Designing a nanobody against ribonuclease P protein

The target was the ribonuclease P protein component from Vagococcus lutrae.

Target sequence: MKKKFRIKQEKEFREIMQLKNSFANRHLIIYIRHHNQYHHPRVGLSVGKKLGNAVKRNQVKRYLRQAMQGVFAELPPDIDIILIARPQAANLSYYEMEKNLHHVLRLADIWKDKQ

Starting nanobody, numbered sequentially rather than by an antibody scheme: QVQLQESGGGLVQAGGSLRLSCAASGNTSGIHDMGWYRQAPGKERELVASIISPGIIRYADSVKGRFTISRDNAKNTVYLQMNSLKPEDTAVYYCAALAVVLSSDGRVRLDIDRYWGQGTQVTVSS

All structures and outcomes here are computed predictions, not measurements, and real binding may differ.

The first trial changed L to V at position 110, in the nanobody's CDR3 loop. The modelled interface improved, and this variant became the current lead. Like leucine, valine nestled against the target's F13, M17, S46 and I84 and made a backbone hydrogen bond to S46. Nearby, the binder's L102 gained contact with target F13, while its V100 lost target I84. The shorter side chain may have let the loop settle better on this largely hydrophobic patch.

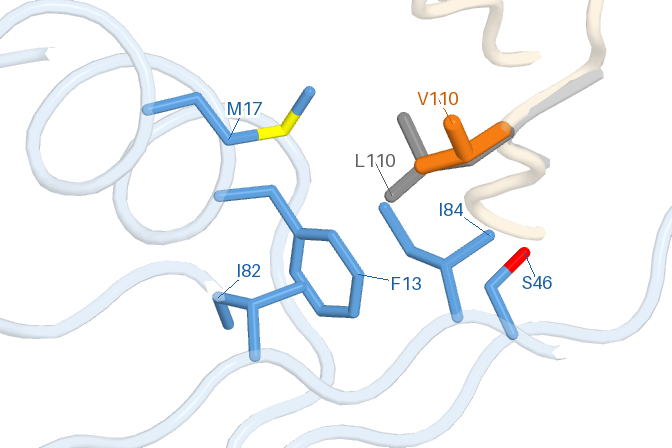
L to V at position 110, with the old side chain in gray, the new one in orange, and target F13, M17, S46, I82 and I84 in blue. Dashes in these pictures mark polar contacts in a single prediction; a bond that most other predictions lack is treated as absent in the text.

The second trial, H to F at position 32 in CDR1, left the modelled interface about as good as before and was not kept. Histidine had touched the target's I29 and Y31 and hydrogen bonded to Y31. Phenylalanine, whose ring lacks polar atoms, lay against target A24, I29 and R86. The binder's G30 picked up a backbone hydrogen bond to target Y31, but its D33 lost a salt bridge to target R86, so gains and losses may have cancelled.

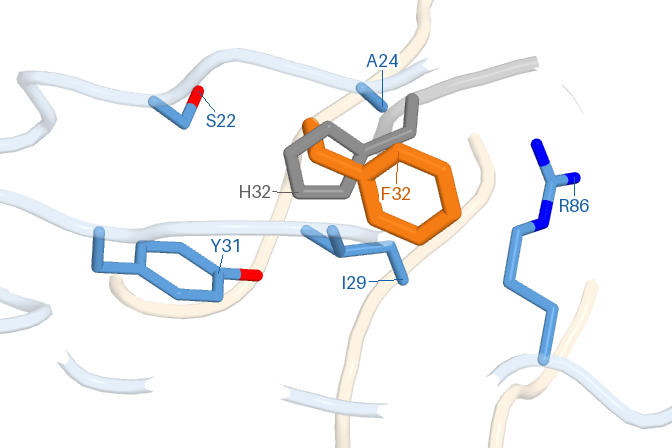
H to F at position 32, with target S22, A24, I29, Y31 and R86.

The third trial combined I to D at position 57 in CDR2 with V to Q at position 108 in CDR3. The modelled interface deteriorated sharply. Position 57, previously without a steady partner, gained a backbone hydrogen bond to target R26. Valine at 108 had rested on target Q9, E10 and F13, whereas glutamine left E10 and formed hydrogen bonds with target K8 and S46. Elsewhere, binder V100 lost target M17, and binder D111 lost its bond to target K49. The new bonds perhaps came at the expense of the loop's overall fit, though neither mutation was tested alone.

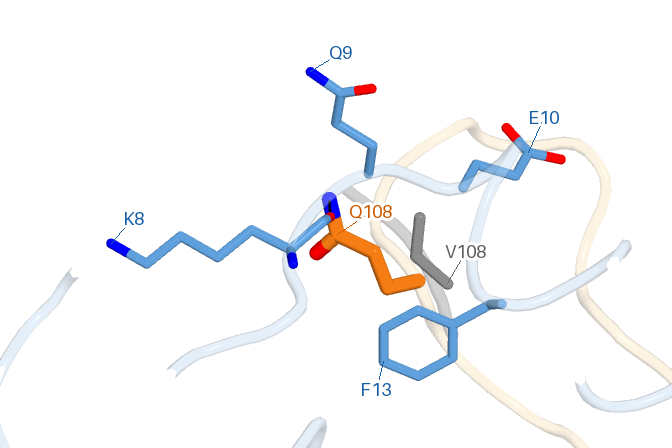
V to Q at position 108, with target K8, Q9, E10 and F13.

Next came two CDR3 mutations, D to S at position 111 and D to E at position 113, and the modelled interface deteriorated. Glutamate preserved the salt bridge from position 113 to target K50. Serine, however, gave up the aspartate's hydrogen bond to the backbone of target K49 and found no stable replacement. Binder V110 also lost target M17. These losses plausibly outweighed the contacts gained elsewhere in the loop.

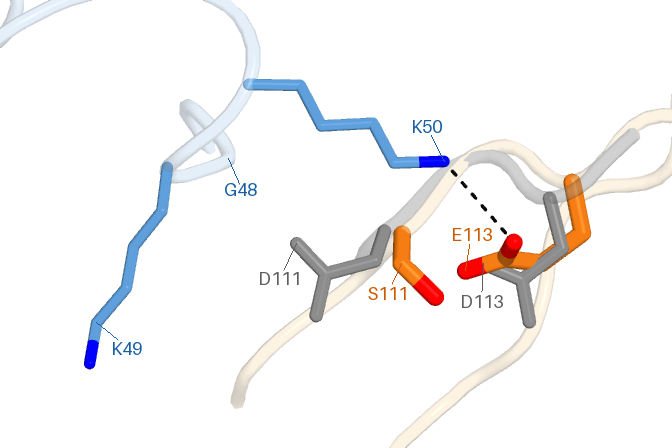
D to S at position 111 and D to E at position 113, with target G48, K49 and K50.

The fifth trial paired L to I at position 102 with V to S at position 108, both in CDR3. The result was a large deterioration of the modelled interface. Isoleucine kept leucine's contact with target R14 but exchanged F13 for E10 and M17. The small, polar serine held none of valine's contacts with target Q9, E10 and F13. Both positions had therefore let go of F13, suggesting that nonpolar cover for this aromatic ring mattered.

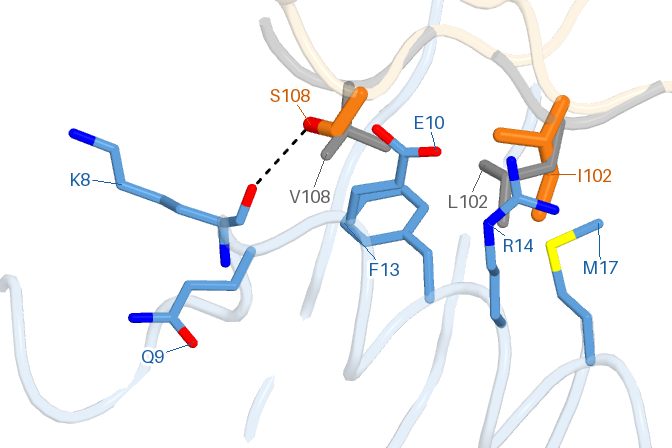
L to I at position 102 and V to S at position 108, with target K8, Q9, E10, F13, R14 and M17.

The sixth trial paired L to W at position 98 with V to A at position 108, again in CDR3. The modelled interface improved, and both mutations joined V110 in the current lead. Tryptophan only grazed target R86, as leucine had. Alanine dropped target Q9 but stayed against E10 and F13, adding a backbone hydrogen bond to E10. Binder L102 also reached target M17, and binder S103 hydrogen bonded to E10. A smaller nonpolar residue may have let the loop draw closer, but the credit cannot be divided between the mutations.

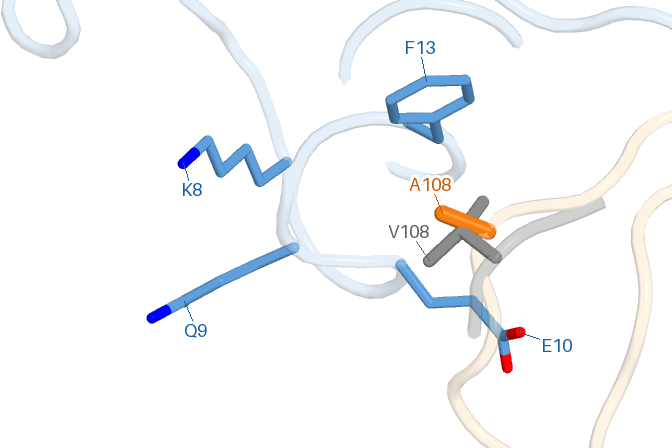
V to A at position 108, with target K8, Q9, E10 and F13.

With S to F at position 29 in CDR1, the modelled interface neither improved nor deteriorated appreciably, and serine stayed. Serine had touched target K20. Phenylalanine instead spread across target R14, M17 and Q18 and made a backbone hydrogen bond to Y31. The contacts do not explain why this broader footprint brought no benefit.

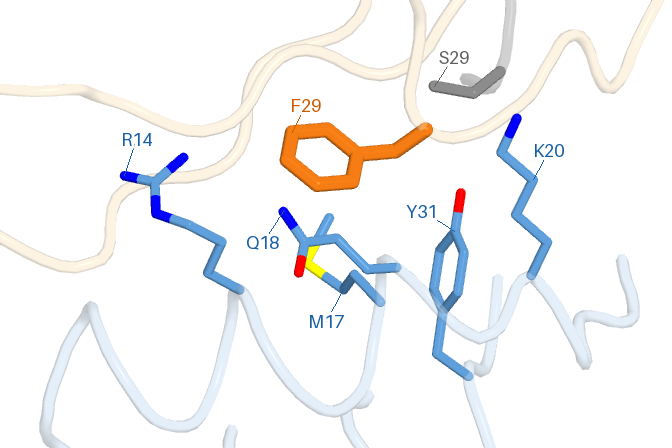
S to F at position 29, with target R14, M17, Q18, K20 and Y31.

The eighth trial introduced G to T at position 30 in CDR1 and D to Y at position 111 in CDR3. The modelled interface deteriorated severely, and the nanobody shifted on the target. Glycine had only brushed target Y31, while aspartate had sat against target G48 and hydrogen bonded to the K49 backbone. Neither replacement found a lasting contact. A bulky tyrosine is probably a poor substitute for a compact carboxylate beside a backbone, although the threonine may also have contributed.

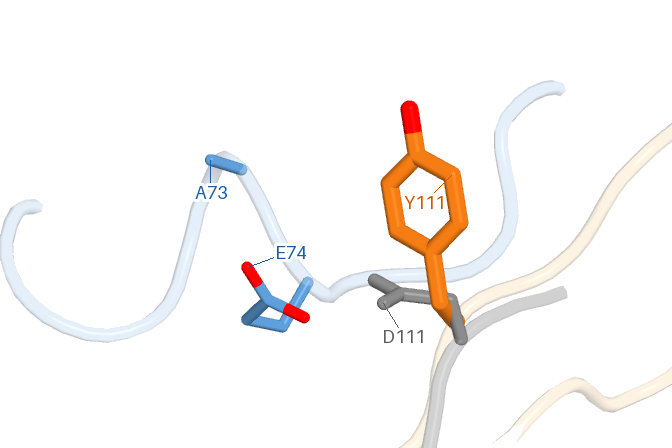
D to Y at position 111, with the old binder laid onto the new pose and target A73 and E74 drawn.

The ninth trial changed A to D at position 108 alone, and the modelled interface deteriorated greatly. Alanine's contacts with target E10 and F13 disappeared, and aspartate formed a salt bridge with target R57 instead. Binder L102 lost E10 and F13 as well, and binder S103 lost its hydrogen bond to E10. A negative charge likely suited neither the acidic E10 nor the hydrophobic F13, and a salt bridge elsewhere did not compensate.

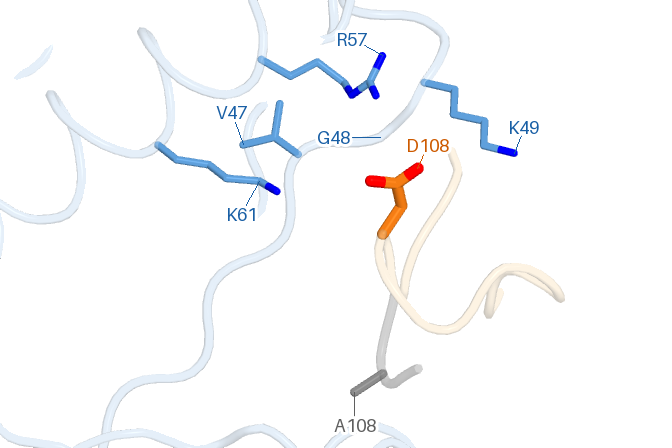
A to D at position 108, with the old binder laid onto the new pose and target V47, G48, K49, R57 and K61 drawn.

Changing S to R at position 104 in CDR3 made little difference to the modelled interface, so the current lead stood. Both residues made only glancing contact with target E10. Arginine can pair with glutamate, but having the opposite charge nearby was not enough to produce a salt bridge here.

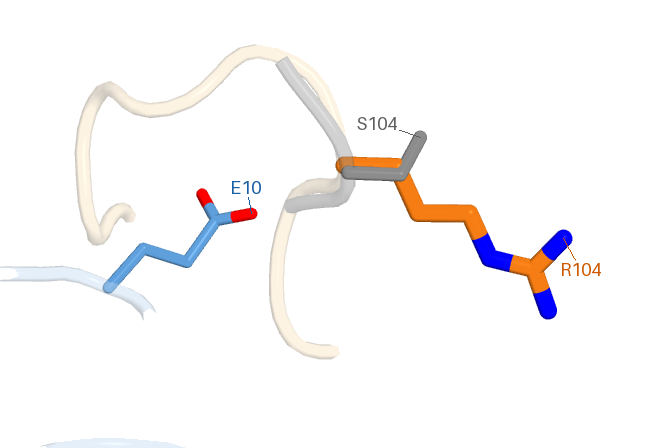
S to R at position 104, with target E10.

The eleventh trial was R to K at position 114 in CDR3. The modelled interface held steady, and the mutation was not carried forward. Arginine and lysine each lay at the fringe of the site, scarcely reaching target K50, so exchanging one positive side chain for another probably had little to disturb.

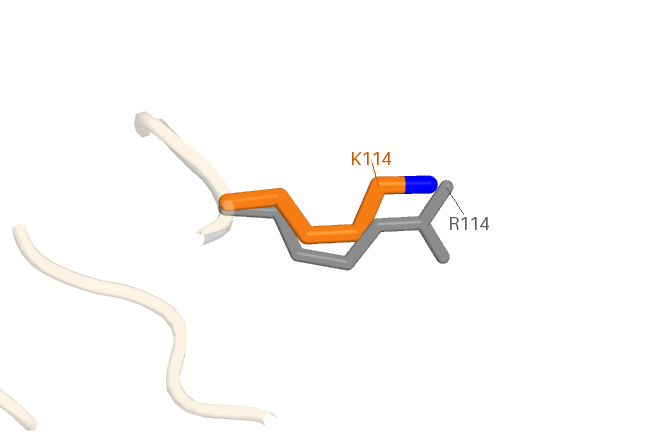
R to K at position 114, with no target residue close enough to be drawn.

After G to F at position 106 in CDR3, the modelled interface deteriorated sharply. Glycine had made a backbone hydrogen bond to target E10, whereas phenylalanine had no consistent partner. Binder L102 came away from target E10 and F13, and binder S103 no longer bonded to E10. Glycine allows backbone shapes that other residues adopt poorly, and the loop may have needed that freedom, or simply the absence of bulk, to fit around E10.

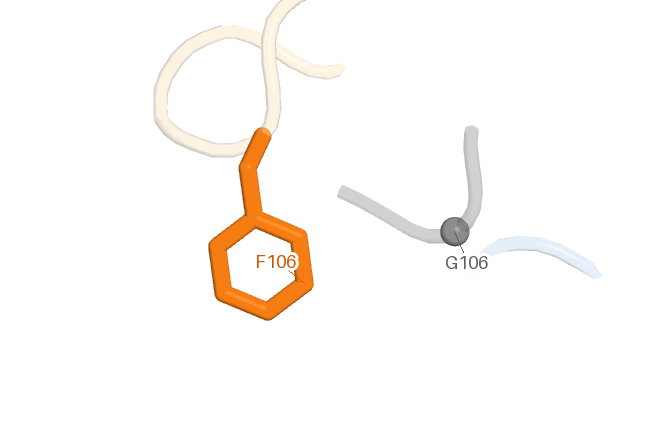
G to F at position 106, with the old binder laid onto the new pose and no target residue close enough to be drawn.

The thirteenth trial changed I to W at position 52 in CDR2, and the modelled interface deteriorated. Isoleucine had lain along target A24, N25 and R26, and tryptophan kept only N25 and R26. Its neighbours suffered too, with binder I56 losing target N25 and binder R58 losing target R26. The large indole ring may have propped CDR2 away from a surface that isoleucine fitted closely.

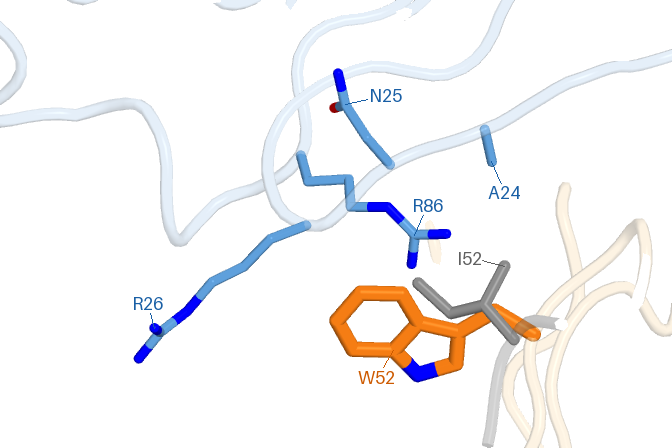
I to W at position 52, with target A24, N25, R26 and R86.

The fourteenth trial, D to L at position 33 in CDR1, left the modelled interface roughly level with the current lead and was not adopted. Aspartate's salt bridge to target R86 gave way to a faint touch from leucine, while binder H32 gained a hydrogen bond to target S22. Either that bond made up the difference, or the aspartate's salt bridge had been worth little.

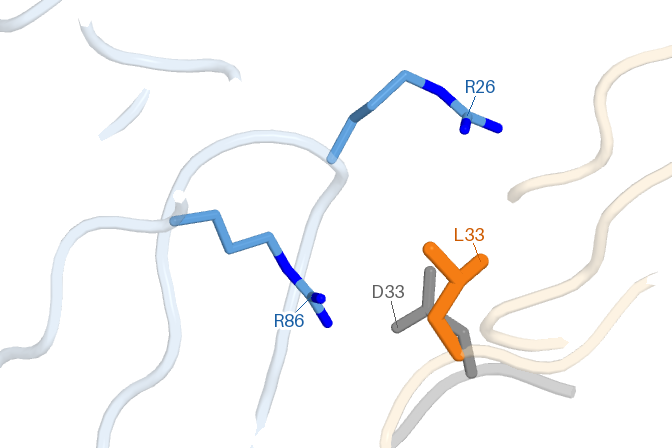
D to L at position 33, with target R26 and R86.

The fifteenth trial combined D to N at position 33 with S to N at position 103 in CDR3. The modelled interface deteriorated drastically, and the nanobody could not be placed with confidence. In the current lead, D33 paired with target R86 and S103 hydrogen bonded to target E10. Since leucine had been tolerated at 33, losing the charge seems an insufficient explanation. Disruption near E10 is possible, but there were no reliable new contacts to settle the matter.

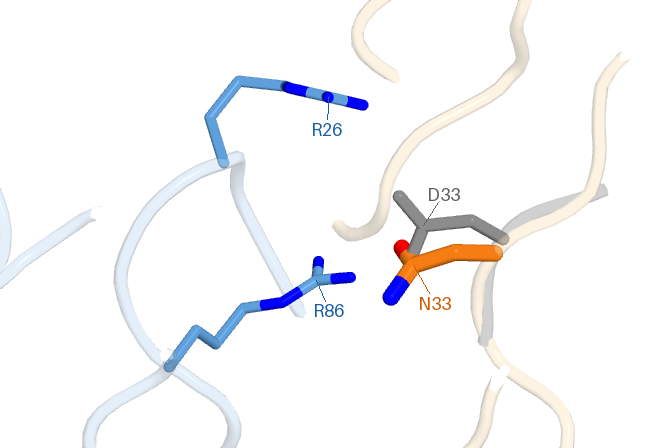
D to N at position 33, with the variant laid onto the earlier design's pose and target R26 and R86 drawn.

Then came D to E at position 33. The modelled interface improved, and E33 entered the current lead. Glutamate formed a salt bridge with target R86 just as aspartate had, so the contacts alone do not explain the gain. Its extra methylene group may have let the charges meet at a better distance or angle.

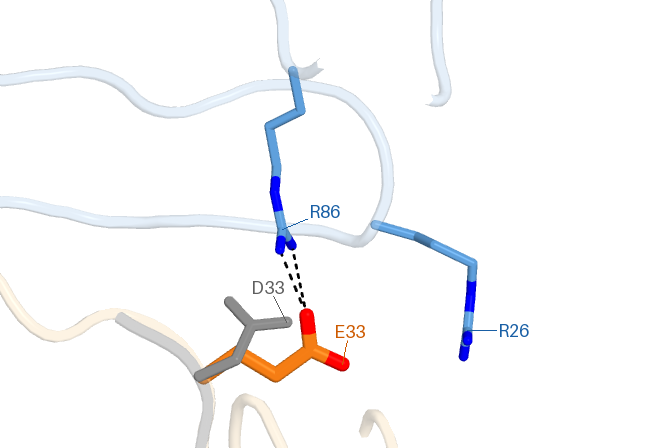
D to E at position 33, with target R26 and R86.

The seventeenth trial made R to G at position 58 in CDR2 and D to P at position 111 in CDR3. A steep deterioration of the modelled interface followed, leaving no trustworthy placement of the nanobody. Arginine had leaned on target R26 despite their like charges, and aspartate had touched target G48 and hydrogen bonded to the backbone of K49 and K50. Proline's side chain cannot form such bonds and constrains the loop, while glycine offers no side chain for packing. Either could have been responsible.

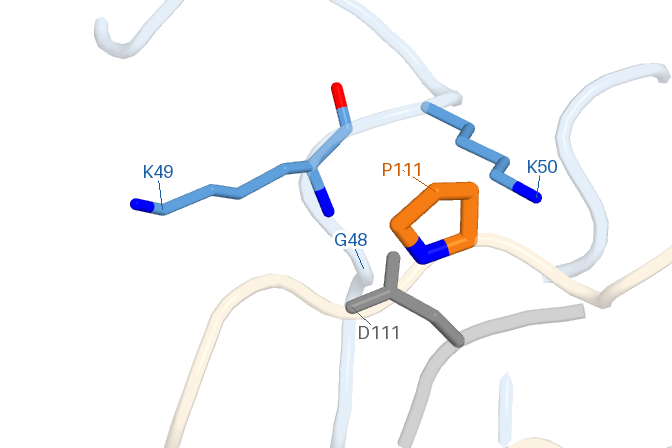
D to P at position 111, with the variant laid onto the earlier design's pose and target G48, K49 and K50 drawn.

With H to Y at position 32 and R to Y at position 58, the modelled interface deteriorated. Tyrosine at 32 kept target I29 and hydrogen bonded to target R86, but surrendered histidine's bonds to target S22 and Y31. Tyrosine at 58 removed the like-charge pairing with target R26, along with most of the contact. The lost interactions may have been worth more than the new bond and the relief from repulsion.

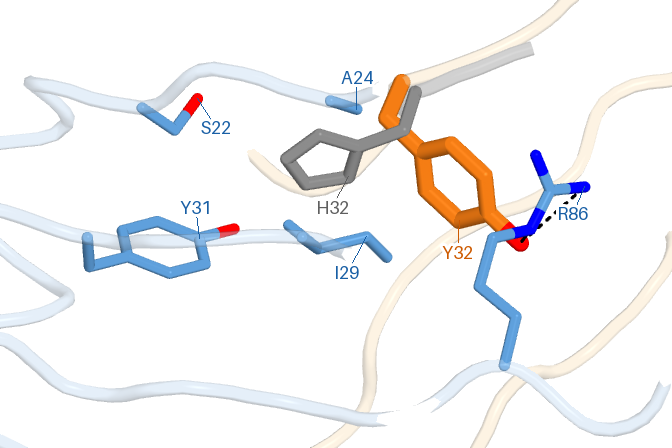
H to Y at position 32, with target S22, A24, I29, Y31 and R86.

The best design overall came from the sixteenth trial. It carried D to E at position 33, L to W at position 98, V to A at position 108 and L to V at position 110. Its modelled interface was confidently predicted and had improved greatly over the start.

Final sequence: QVQLQESGGGLVQAGGSLRLSCAASGNTSGIHEMGWYRQAPGKERELVASIISPGIIRYADSVKGRFTISRDNAKNTVYLQMNSLKPEDTAVYYCAAWAVVLSSDGRARVDIDRYWGQGTQVTVSS

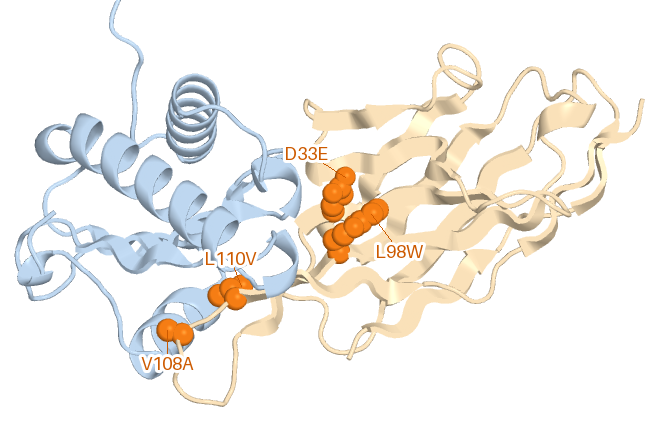
The whole final complex, with the target in pale blue, the binder in pale orange and the side chains that differ from the start as orange spheres.

Against this target, the predictions favored a CDR3 that covered the hydrophobic patch of F13, M17 and I84 with modest nonpolar side chains, namely the binder's V100, L102, A108 and V110. Valine was preferred to leucine at 110, while alanine at 108 was introduced only together with W98. The same loop held target E10 through S103 and the backbones of G106, R107 and A108. Further along, binder D111 bonded to the backbone of target K49 and K50, and binder D113 paired with K50. Outside CDR3, the favored design used glutamate at 33 for target R86, histidine at 32 for target S22 and Y31 (though phenylalanine did about as well), and isoleucine at 52 for target A24 and N25.

The predictions disfavored large aromatic residues at binder positions 52 and 106 and a negative charge at 108. Every variant with glutamine or serine at 108, or with D111 or R58 replaced, also fared worse, although each carried a second mutation. The mutations tried at 29, 104 and 114 offered no advantage. Overall, the predictions favored compact side chains that preserved the loops' backbone hydrogen bonds, together with a longer acidic side chain facing the target's R86.